An arginine on a helix near the target's C-terminus stood out at this site, its positive charge set among glutamates and small hydrophobic patches. The target was a GlcG/HbpS family heme-binding protein from Streptomyces lunaelactis, and the binder was an antibody Fv. All structures and binding effects described here were inferred by computation, not observed in experiments.

Target sequence: MSINLDTAQTMVERARARAVAIGVPMNIAVVDGGGHLLAFARMDGAILGSIDIALAKAKTSILFNGASENLWEFCKPGGPAPATEYTNGGLIPYAGGLPVHDDNDTLIGAIGISGGMPVQDGEVARIAFGKEAR

Starting Fv: VH: EVQLVESGGGLVQPGRSLTLSCGASGFKFSKYAMHWVRQAPGKGLEWVSGINPRGGYAGYADSVKGRFIISRDNAKNSLYLHMRSLTAEDTALYYCAKTYHDSDSLMSALAYWGQGTLVTVSS VL: QSVLTQPPSVSAAPGQKVAISCSGSTSNMGGLSISWYQQFPGTAPKLLLYDANERASGIPDRFSGSKSGTSATLGITGLQTGDEAVYFCSTWDYSTKTWLFGGGTKLTVL

Predicted complex (target, then binder):
């Protein structure tokens, strides 16, 4: 089952609310299991250059089935796969992109967040999944 | 209810190897990053290692990098820590911990902890 | 490398309040991935707060958290003798991609 619009919009709203709470305007993108854009929000005041970065973080996560930051170990200086981030129309090898899986561990979509420092983007992306423990 | 049960600790000589296990129940193990945290007797907490839900990415503290390997078997709901080249500085109670969020990232807080398994490295 | 600095101990009377500080650097305190753990002697740590100010399930509202710059604070009001424990802060260090723990603060309720 691919991620549906209702779930994607819920994730966007959670991310937006967290970004408001930390005072950092962000761009928020959710793609489906095929990597196609399903939902997007640009917060007022978000840096325009991070529109494409948010989209590319989601793309990185769907294409590699993992957090966007995981790519850094391969493409960093001295890593085994230099220049990988220039493939696929551009990939982003730092925090802010996370894959979405269903209850059967099937990759069904991804979220990408950009507008703050990478650690802030990554936290906002994680919060979009909601709270698991009660 | 979430349960994490560590095992495999014991007394070992310096330079030897040991494998710790953590059996998990009460949650969908394959959706969560898992971690090892240790505490030397009378000391504070030290993060040792973490592994993402699918096992494709692992992180390590500098003090264990190159000597320890974290792994998981999602079919058995089990987390492992393979420790090589043990020294007295590795003596500690080793906790297995589950993250709060079901995320591919290792940066989620550690919501549930086991009771630990003691590793003593002594000649 | 980077460390999280906590006072080694704090104390207050029952019913009073305390604040426990945790200081770090931009690389480990630049975000909100700060968590606080309570540990009683002989037991595993228990998560109190995550994401700087969010209470874990079952944690009463007299436990609160905040962050300003590179410093975080755990606040406990209405102190009870049962709050006597060691409190650890923890944060994700983005530059090393590791969890860091503070050295712990022993709370005494007198």
């Amino acid at each position: 089952m691919s991620i549906n619009l209702d779930t994607a919009q819920t994730m966007v709203e959670r991310a937006r609310a967290r970004a408001v709470a930390i005072g950092v305007p962000m761009n928020i993108a959710v793609v489906d299991g095929g990597g196609h854009l399903l939902a997007f929000a640009r917060m007022d005041g978000a840096i325009l250059g991070s529109i494409d970065i948010a989209l590319a973080k989601a793309k990185t996560s769907i294409l590699f089935n993992g957090a966007s930051e995981n790519l850094w170990e391969f493409c960093k200086p001295g890593g085994p796969a230099p220049a990988t981030e220039y493939t696929n129309g551009g990939l982003i090898p730092y925090a802010g992109g996370l894959p979405v899986h269903d209850d059967n561990d099937t990759l069904i979509g991804a979220i990408g967040i950009s507008g703050g420092m990478p650690v802030q983007d990554g936290e906002v992306a994680r919060i979009a999944f909601g709270k698991e423990a009660r | 209810e979430v349960q994490l049960v560590e095992s495999g600790g014991g007394l070992v000589q310096p330079g030897r190897s040991l494998t710790l296990s953590c059996g998990a129940s009460g949650f969908k193990f394959s959706k969560y990053a898992m971690h090892w945290v240790r505490q030397a007797p009378g000391k504070g907490l030290e993060w040792v290692s973490g592994i993402n839900p699918r096992g494709g990415y692992a992180g390590y503290a500098d003090s264990v990098k190159g000597r320890f390997i974290i792994s998981r078997d999602n079919a058995k709901n089990s987390l492992y820590l393979h420790m090589r080249s043990l020294t007295a500085e590795d003596t500690a109670l080793y906790y297995c911990a589950k993250t709060y969020h079901d995320s591919d990232s290792l940066m989620s807080a550690l919501a549930y902890w086991g009771q630990g398994t003691l590793v003593t490295v002594s000649s | 490398q980077s460390v999280l600095t906590q006072p080694p101990s704090v104390s207050a009377a029952p019913g009073q309040k305390v604040a426990i500080s945790c200081s770090g650097s931009t690389s480990n305190m630049g975000g909100l991935s700060i968590s606080w753990y309570q540990q009683f002697p002989g037991t595993a740590p228990k998560l109190l707060l995550y994401d700087a100010n969010e209470r874990a399930s079952g944690i009463p509202d007299r436990f609160s958290g905040s962050k300003s710059g590179t410093s975080a604070t755990l606040g406990i009001t209405g102190l009870q003798t049962g709050d006597e424990a060691v409190y650890f802060c923890s944060t994700w260090d983005y530059s090393t991609k590791t969890w860091l723990f503070g050295g712990g603060t022993k709370l005494t309720v007198l």

Binder residues are marked HC (heavy chain) or LC (light chain) and numbered sequentially along each chain, not by an antibody scheme; unmarked residues are the target's. The arginine, R126, initially met HC H101, LC S33 and LC D51. Each variant was built on and compared with the template, meaning the best design up to that point.

## Variant 1: LC 97

The first swap was K to R at position 97 in LC CDR3, where the lysine only grazed E69 and W72. The variant outperformed the starting design in silico and became the template. The arginine lay against E69, forming a salt bridge to its side chain and a hydrogen bond to its backbone. The broad guanidinium group probably engaged this glutamate more readily in that pose.

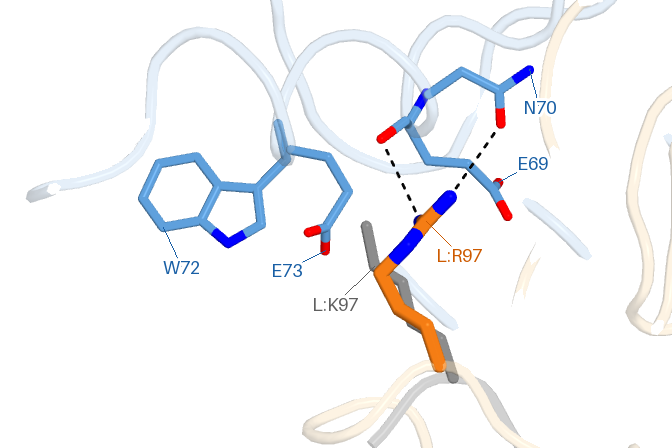
LC K to R at position 97 is shown near E69, N70, W72 and E73, with the old side chain gray, the new one orange and target residues blue. In every panel, a dashed line is a polar contact in that particular model; the discussion ignores those that don't recur across predictions.

## Variant 2: HC 103

In HC CDR3, a serine that brushed L98 and R126 was changed, S to W at position 103. This variant underperformed badly in silico and was dropped. No reliable pose emerged, so there were no contacts to read, but an indole may simply have been too large for the space.

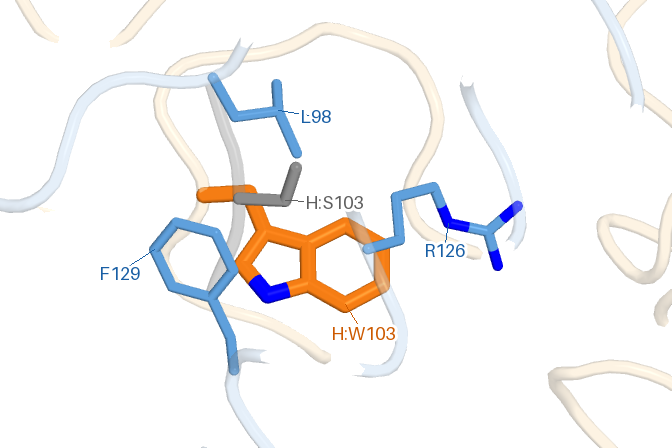
HC S to W at position 103 is shown with L98, R126 and F129.

## Variant 3: HC 57

The swap Y to F at position 57 removed the hydroxyl from an HC CDR2 ring resting on N70 and E73. Predicted binding was essentially unchanged, and the template kept its tyrosine. Phenylalanine made the same contacts, suggesting that the hydroxyl added little.

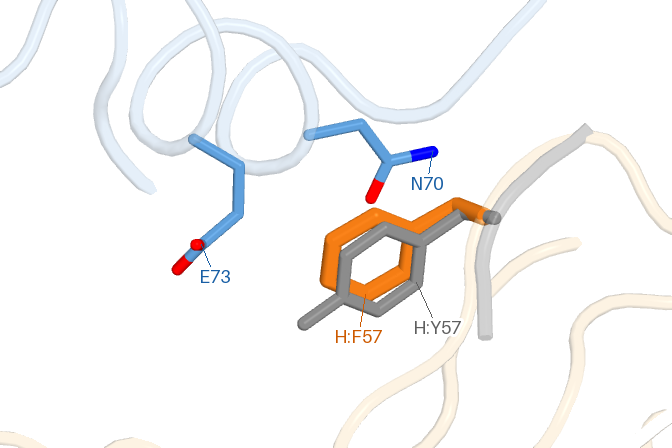
HC Y to F at position 57 is shown beside N70 and E73.

## Variant 4: HC 52

Also in HC CDR2, N to S at position 52 shortened a side chain in marginal contact with N70. The variant was predicted to bind more tightly and was carried forward. The serine itself had no lasting contact with the target. Instead, HC Y100 gained contact with K131, HC S103 with F129 and HC S105 with L98, while HC D104 left G66 and A67. The benefit was probably indirect, with the smaller residue letting HC CDR3 settle differently.

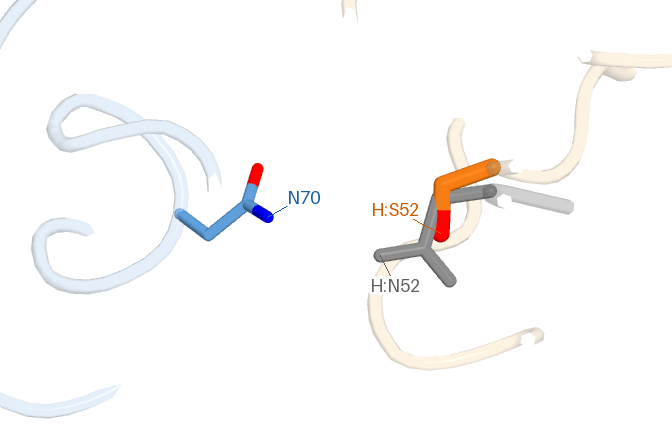
HC N to S at position 52 is shown near N70.

## Variant 5: LC 33

In LC CDR1, S to F at position 33 replaced a serine that hydrogen-bonded to E123 and R126 and also held E123 through its backbone. Weaker binding was predicted, so the serine stayed. The ring leaned on both target residues but made none of those bonds, and HC H101 lost its bond to the G130 backbone. Nonpolar bulk was apparently a poor substitute for a hydroxyl beside these charges.

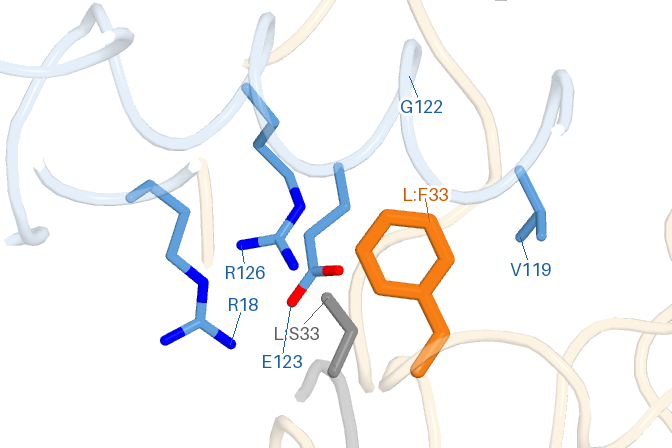
LC S to F at position 33 is shown with R18, V119, G122, E123 and R126.

## Variant 6: HC 57

Here Y to I at position 57 put a branched aliphatic group in place of the HC ring lying on N70. The variant underperformed the template in silico and was set aside. Isoleucine still touched N70, although HC S105 lost contact with R126. The local contacts did not explain the drop; given the tolerance for phenylalanine, a flat ring may suit this surface better.

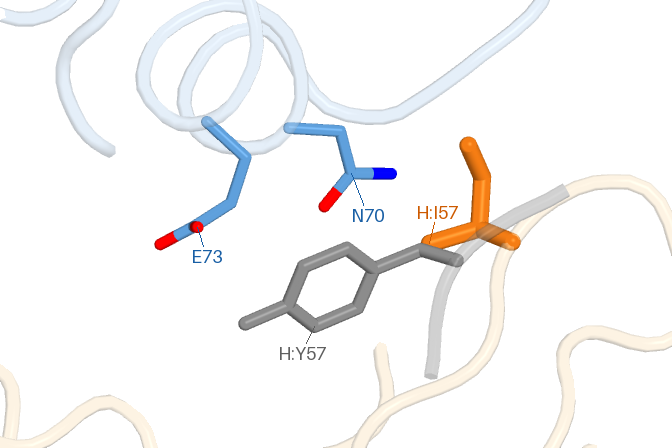
HC Y to I at position 57 is shown beside N70 and E73.

## Variant 7: HC 101 and 108

Two HC CDR3 swaps came together, H to S at position 101 and S to T at position 108. The histidine had lain against R126 and K131 and hydrogen-bonded to R126 and the G130 backbone, while the serine only skimmed R126. The pair was predicted to bind more weakly and was not kept. HC T108 reached R126, but HC S101 made no steady contact. Losing the histidine's interactions seemed the likelier cause, though neither swap was tested alone.

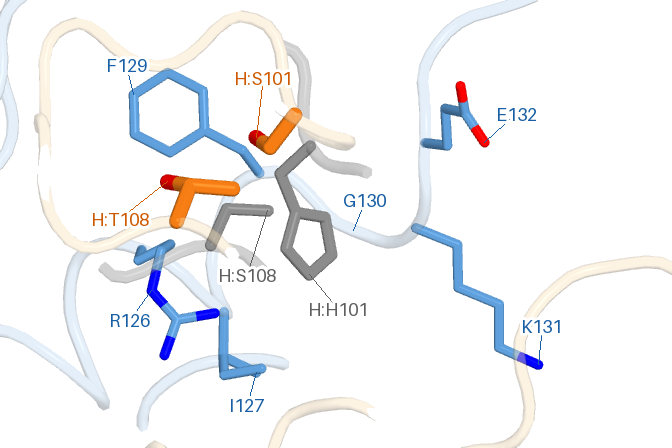
HC H to S at position 101 and S to T at position 108 are shown with R126, I127 and F129 through E132.

## Variant 8: HC 101 and 108

The same HC pair was changed again, H to Y at position 101 and S to D at position 108, replacing the histidine's contacts with R126, G130 and K131 and the serine's light touch on R126. This combination outperformed the template in silico, and both swaps were retained. HC Y101 spread over R126, I127 and K131, and HC D108 formed a salt bridge with R126. The HC M107 backbone also bonded to R126, while K131 traded a salt bridge with LC E54 for a hydrogen bond with LC Y50. A larger ring and a complementary charge plausibly suited the arginine's surroundings, but their shares could not be separated.

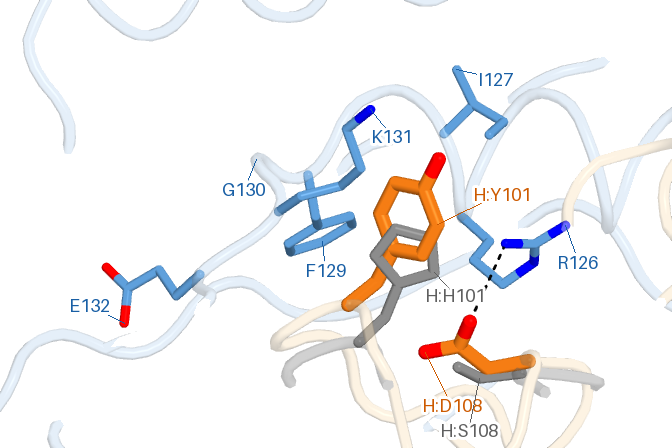
HC H to Y at position 101 and S to D at position 108 are shown with R126, I127 and F129 through E132.

## Variant 9: HC 57

On the updated template, HC Y to F at position 57 again altered the ring touching N70. The two designs performed alike in silico, and tyrosine remained. Phenylalanine contacted N70 and E73, while LC R97 lost a salt bridge to E73; these shifts were apparently minor or offset each other.

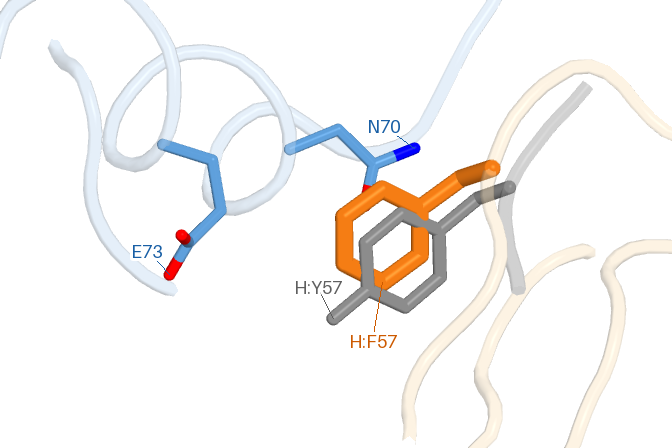
HC Y to F at position 57 is shown with N70 and E73.

## Variant 10: LC 31

The swap G to L at position 31 added a side chain where LC CDR1 had passed lightly over I22, Q120 and E123. Tighter binding was predicted, and this variant became the template. Leucine settled against M117, V119 and Q120, probably covering a largely hydrophobic patch that glycine could not. The effect was not purely local: LC L32 left A21 and I22, HC Y101 reached F129, and HC D102 gained a hydrogen bond to the G130 backbone.

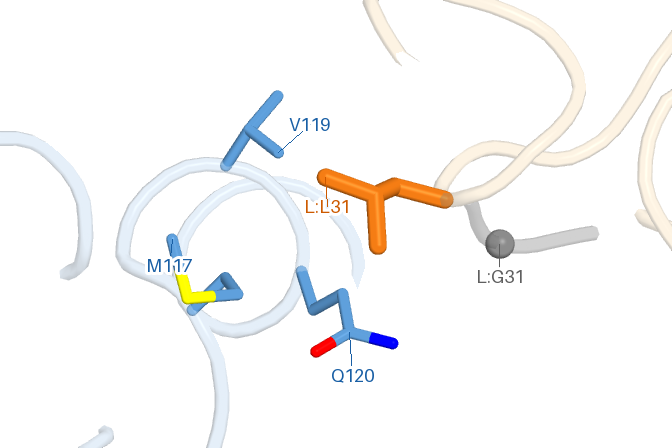
LC G to L at position 31 is shown with M117, V119 and Q120, with the old binder laid onto the new pose.

## Variant 11: HC 57

With HC Y57 still resting on N70, the swap Y to F at position 57 recurred. It made no appreciable difference to predicted binding and was not adopted. The N70 contact persisted, again pointing to the ring as the useful part.

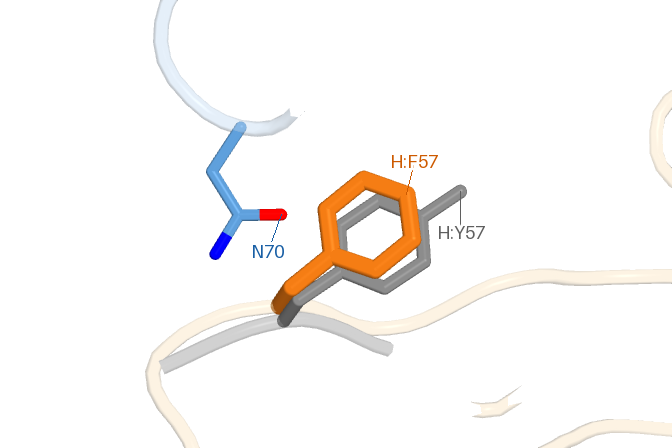
HC Y to F at position 57 is shown next to N70.

## Variant 12: HC 103

The swap S to A at position 103 took the hydroxyl off an HC residue now nestled against R126 and F129. The variant was level with the template in silico, so serine stayed. Alanine kept both contacts, though HC S105 slipped off L98. Together with the tryptophan result, this suggested that small size mattered more than polarity here.

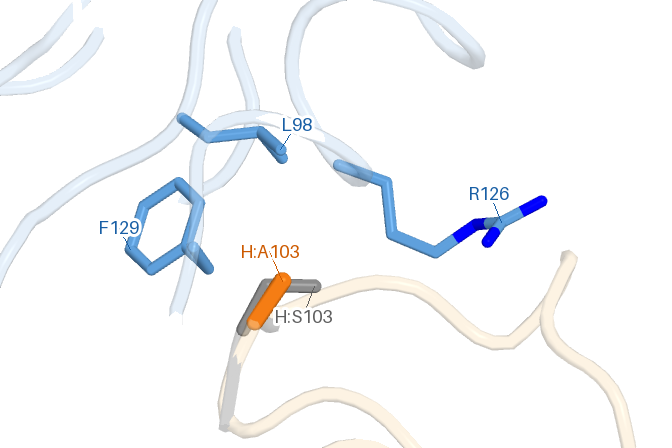
HC S to A at position 103 is shown with L98, R126 and F129.

## Variant 13: LC 97

The reversal R to K at position 97 replaced the LC arginine that formed a salt bridge with E69. Predicted binding held about steady, and the template kept arginine. Lysine lost the bridge and merely brushed W72 and E73. The earlier advantage of arginine therefore seemed to depend on context, perhaps fading as other contacts developed.

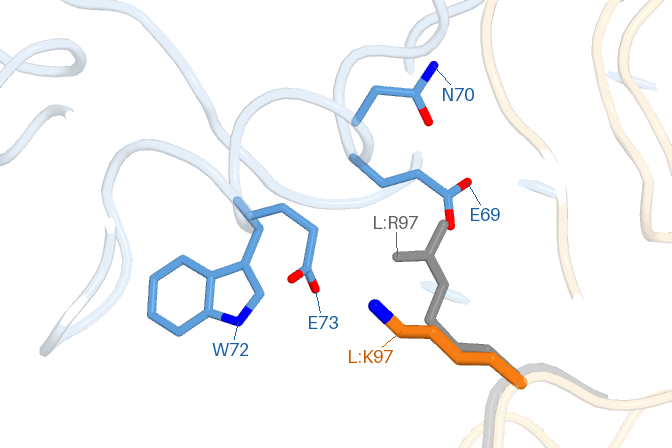
LC R to K at position 97 is shown with E69, N70, W72 and E73.

## Variant 14: HC 101 and 108

This variant combined HC Y to G at position 101 with HC D to S at position 108. The tyrosine had covered R126, I127, F129 and K131, and the aspartate had paired with R126. It underperformed in silico, leaving the template in place. Glycine held no steady contact, serine hardly reached R126, and bonds from HC Y100 and HC D102 to the E132 and G130 backbone disappeared. A new hydrogen bond from HC Y100 to R126 and the restored LC E54 bridge to K131 evidently did not compensate. Lost packing, lost charge and a looser loop could each have contributed.

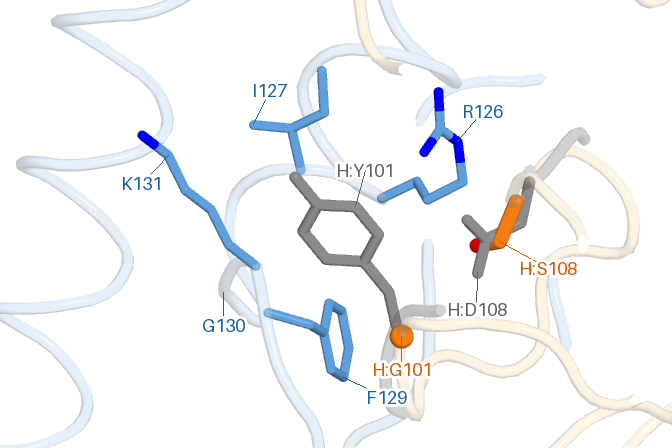
HC Y to G at position 101 and D to S at position 108 are shown with R126, I127, F129, G130 and K131.

## Variant 15: LC 31 and 97

On the LC, L to R at position 31 accompanied R to S at position 97. The leucine had sat on M117, V119 and Q120, and the arginine had bridged to E69. The variant was predicted to bind far more weakly and was discarded. LC R31 scarcely touched V119, LC S97 hydrogen-bonded to E73, and HC CDR3 lost contacts with R126, F129 and G130. Because the E69 bridge had appeared dispensable, a charge at the hydrophobic patch was the stronger suspect, although serine at LC 97 was never tested alone.

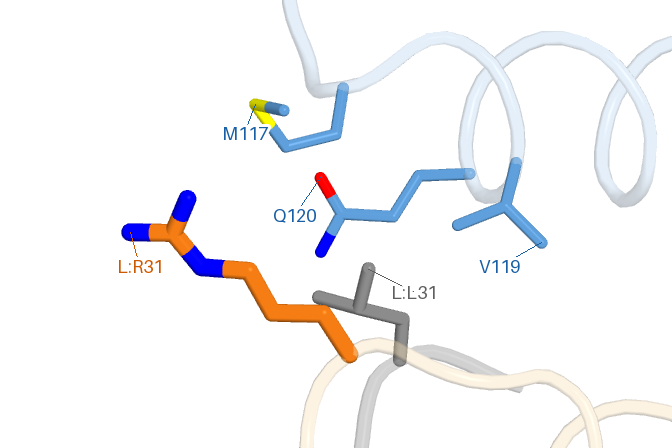
LC L to R at position 31 is shown with M117, V119 and Q120.

## Variant 16: HC 27

In HC CDR1, F to H at position 27 changed a residue in only glancing contact with E132. The result was a tie in silico, and phenylalanine was retained. Histidine stayed just as distant, so this position probably contributed little directly, though HC S103 lost its contact with R126.

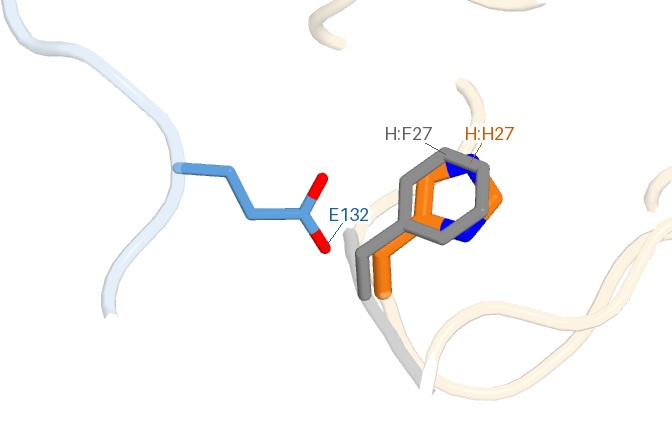
HC F to H at position 27 is shown near E132.

## Variant 17: HC 112 and LC 32

The swap HC Y to E at position 112 was paired with LC L to S at position 32. The tyrosine had lain against E132 and R134, and the leucine against V119 and E123. The variant underperformed severely in silico and was not kept. It gave no trustworthy pose, so any explanation was tentative. Both swaps removed packing surface, and the glutamate may have been repelled by E132, but neither could be singled out.

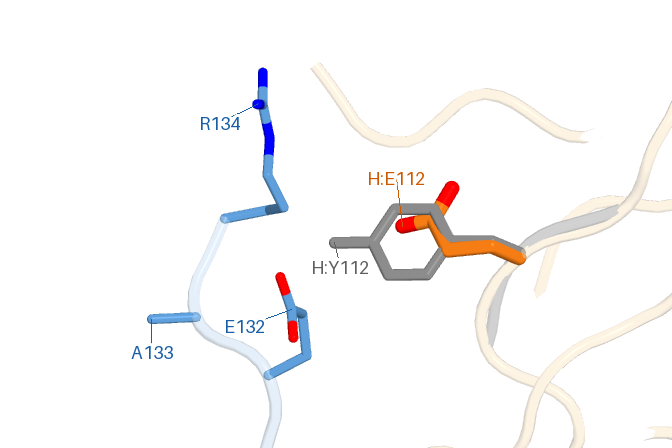
HC Y to E at position 112 is shown with E132, A133 and R134, with the variant laid onto the earlier design's pose.

## The resulting design

Variant 10 was the best overall, carrying HC S52, Y101 and D108 with LC L31 and R97. It was predicted to bind far more tightly than the starting Fv, with a confidently modelled interface.

Final Fv: VH: EVQLVESGGGLVQPGRSLTLSCGASGFKFSKYAMHWVRQAPGKGLEWVSGISPRGGYAGYADSVKGRFIISRDNAKNSLYLHMRSLTAEDTALYYCAKTYYDSDSLMDALAYWGQGTLVTVSS VL: QSVLTQPPSVSAAPGQKVAISCSGSTSNMGLLSISWYQQFPGTAPKLLLYDANERASGIPDRFSGSKSGTSATLGITGLQTGDEAVYFCSTWDYSTRTWLFGGGTKLTVL

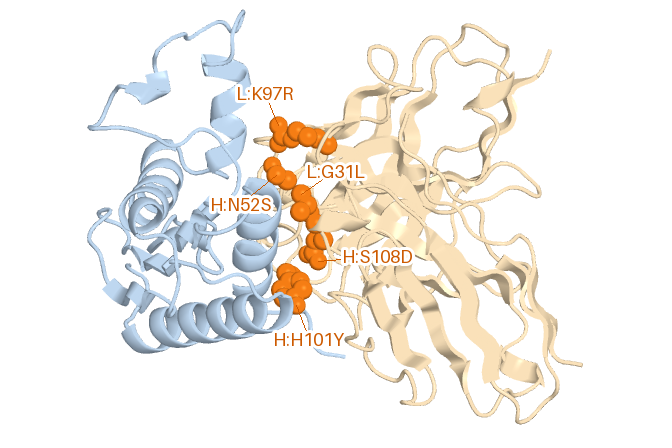
The final complex is shown with the target pale blue, the binder pale orange and the side chains that differ from the start as orange spheres.

The predictions favored a binder organized around R126, with an aromatic residue at HC 101 extending over I127, F129 and K131, an acid at HC 108 (tested only together with it), and LC D51 supplying another salt bridge. Nearby, they preferred a small hydroxyl-bearing residue at LC 33 for E123, a hydrophobic side chain at LC 31 for M117 and V119, and small residues at HC 103 and HC 52. Either tyrosine or phenylalanine served at HC 57 against N70, while arginine at LC 97 helped early but later matched lysine.

They disfavored bulk at HC 103 or LC 33 and isoleucine in place of the HC 57 ring. On the less certain evidence of paired swaps, they also argued against shrinking HC 101, putting a charge at LC 31, or giving up the packing of HC Y112 and LC L32.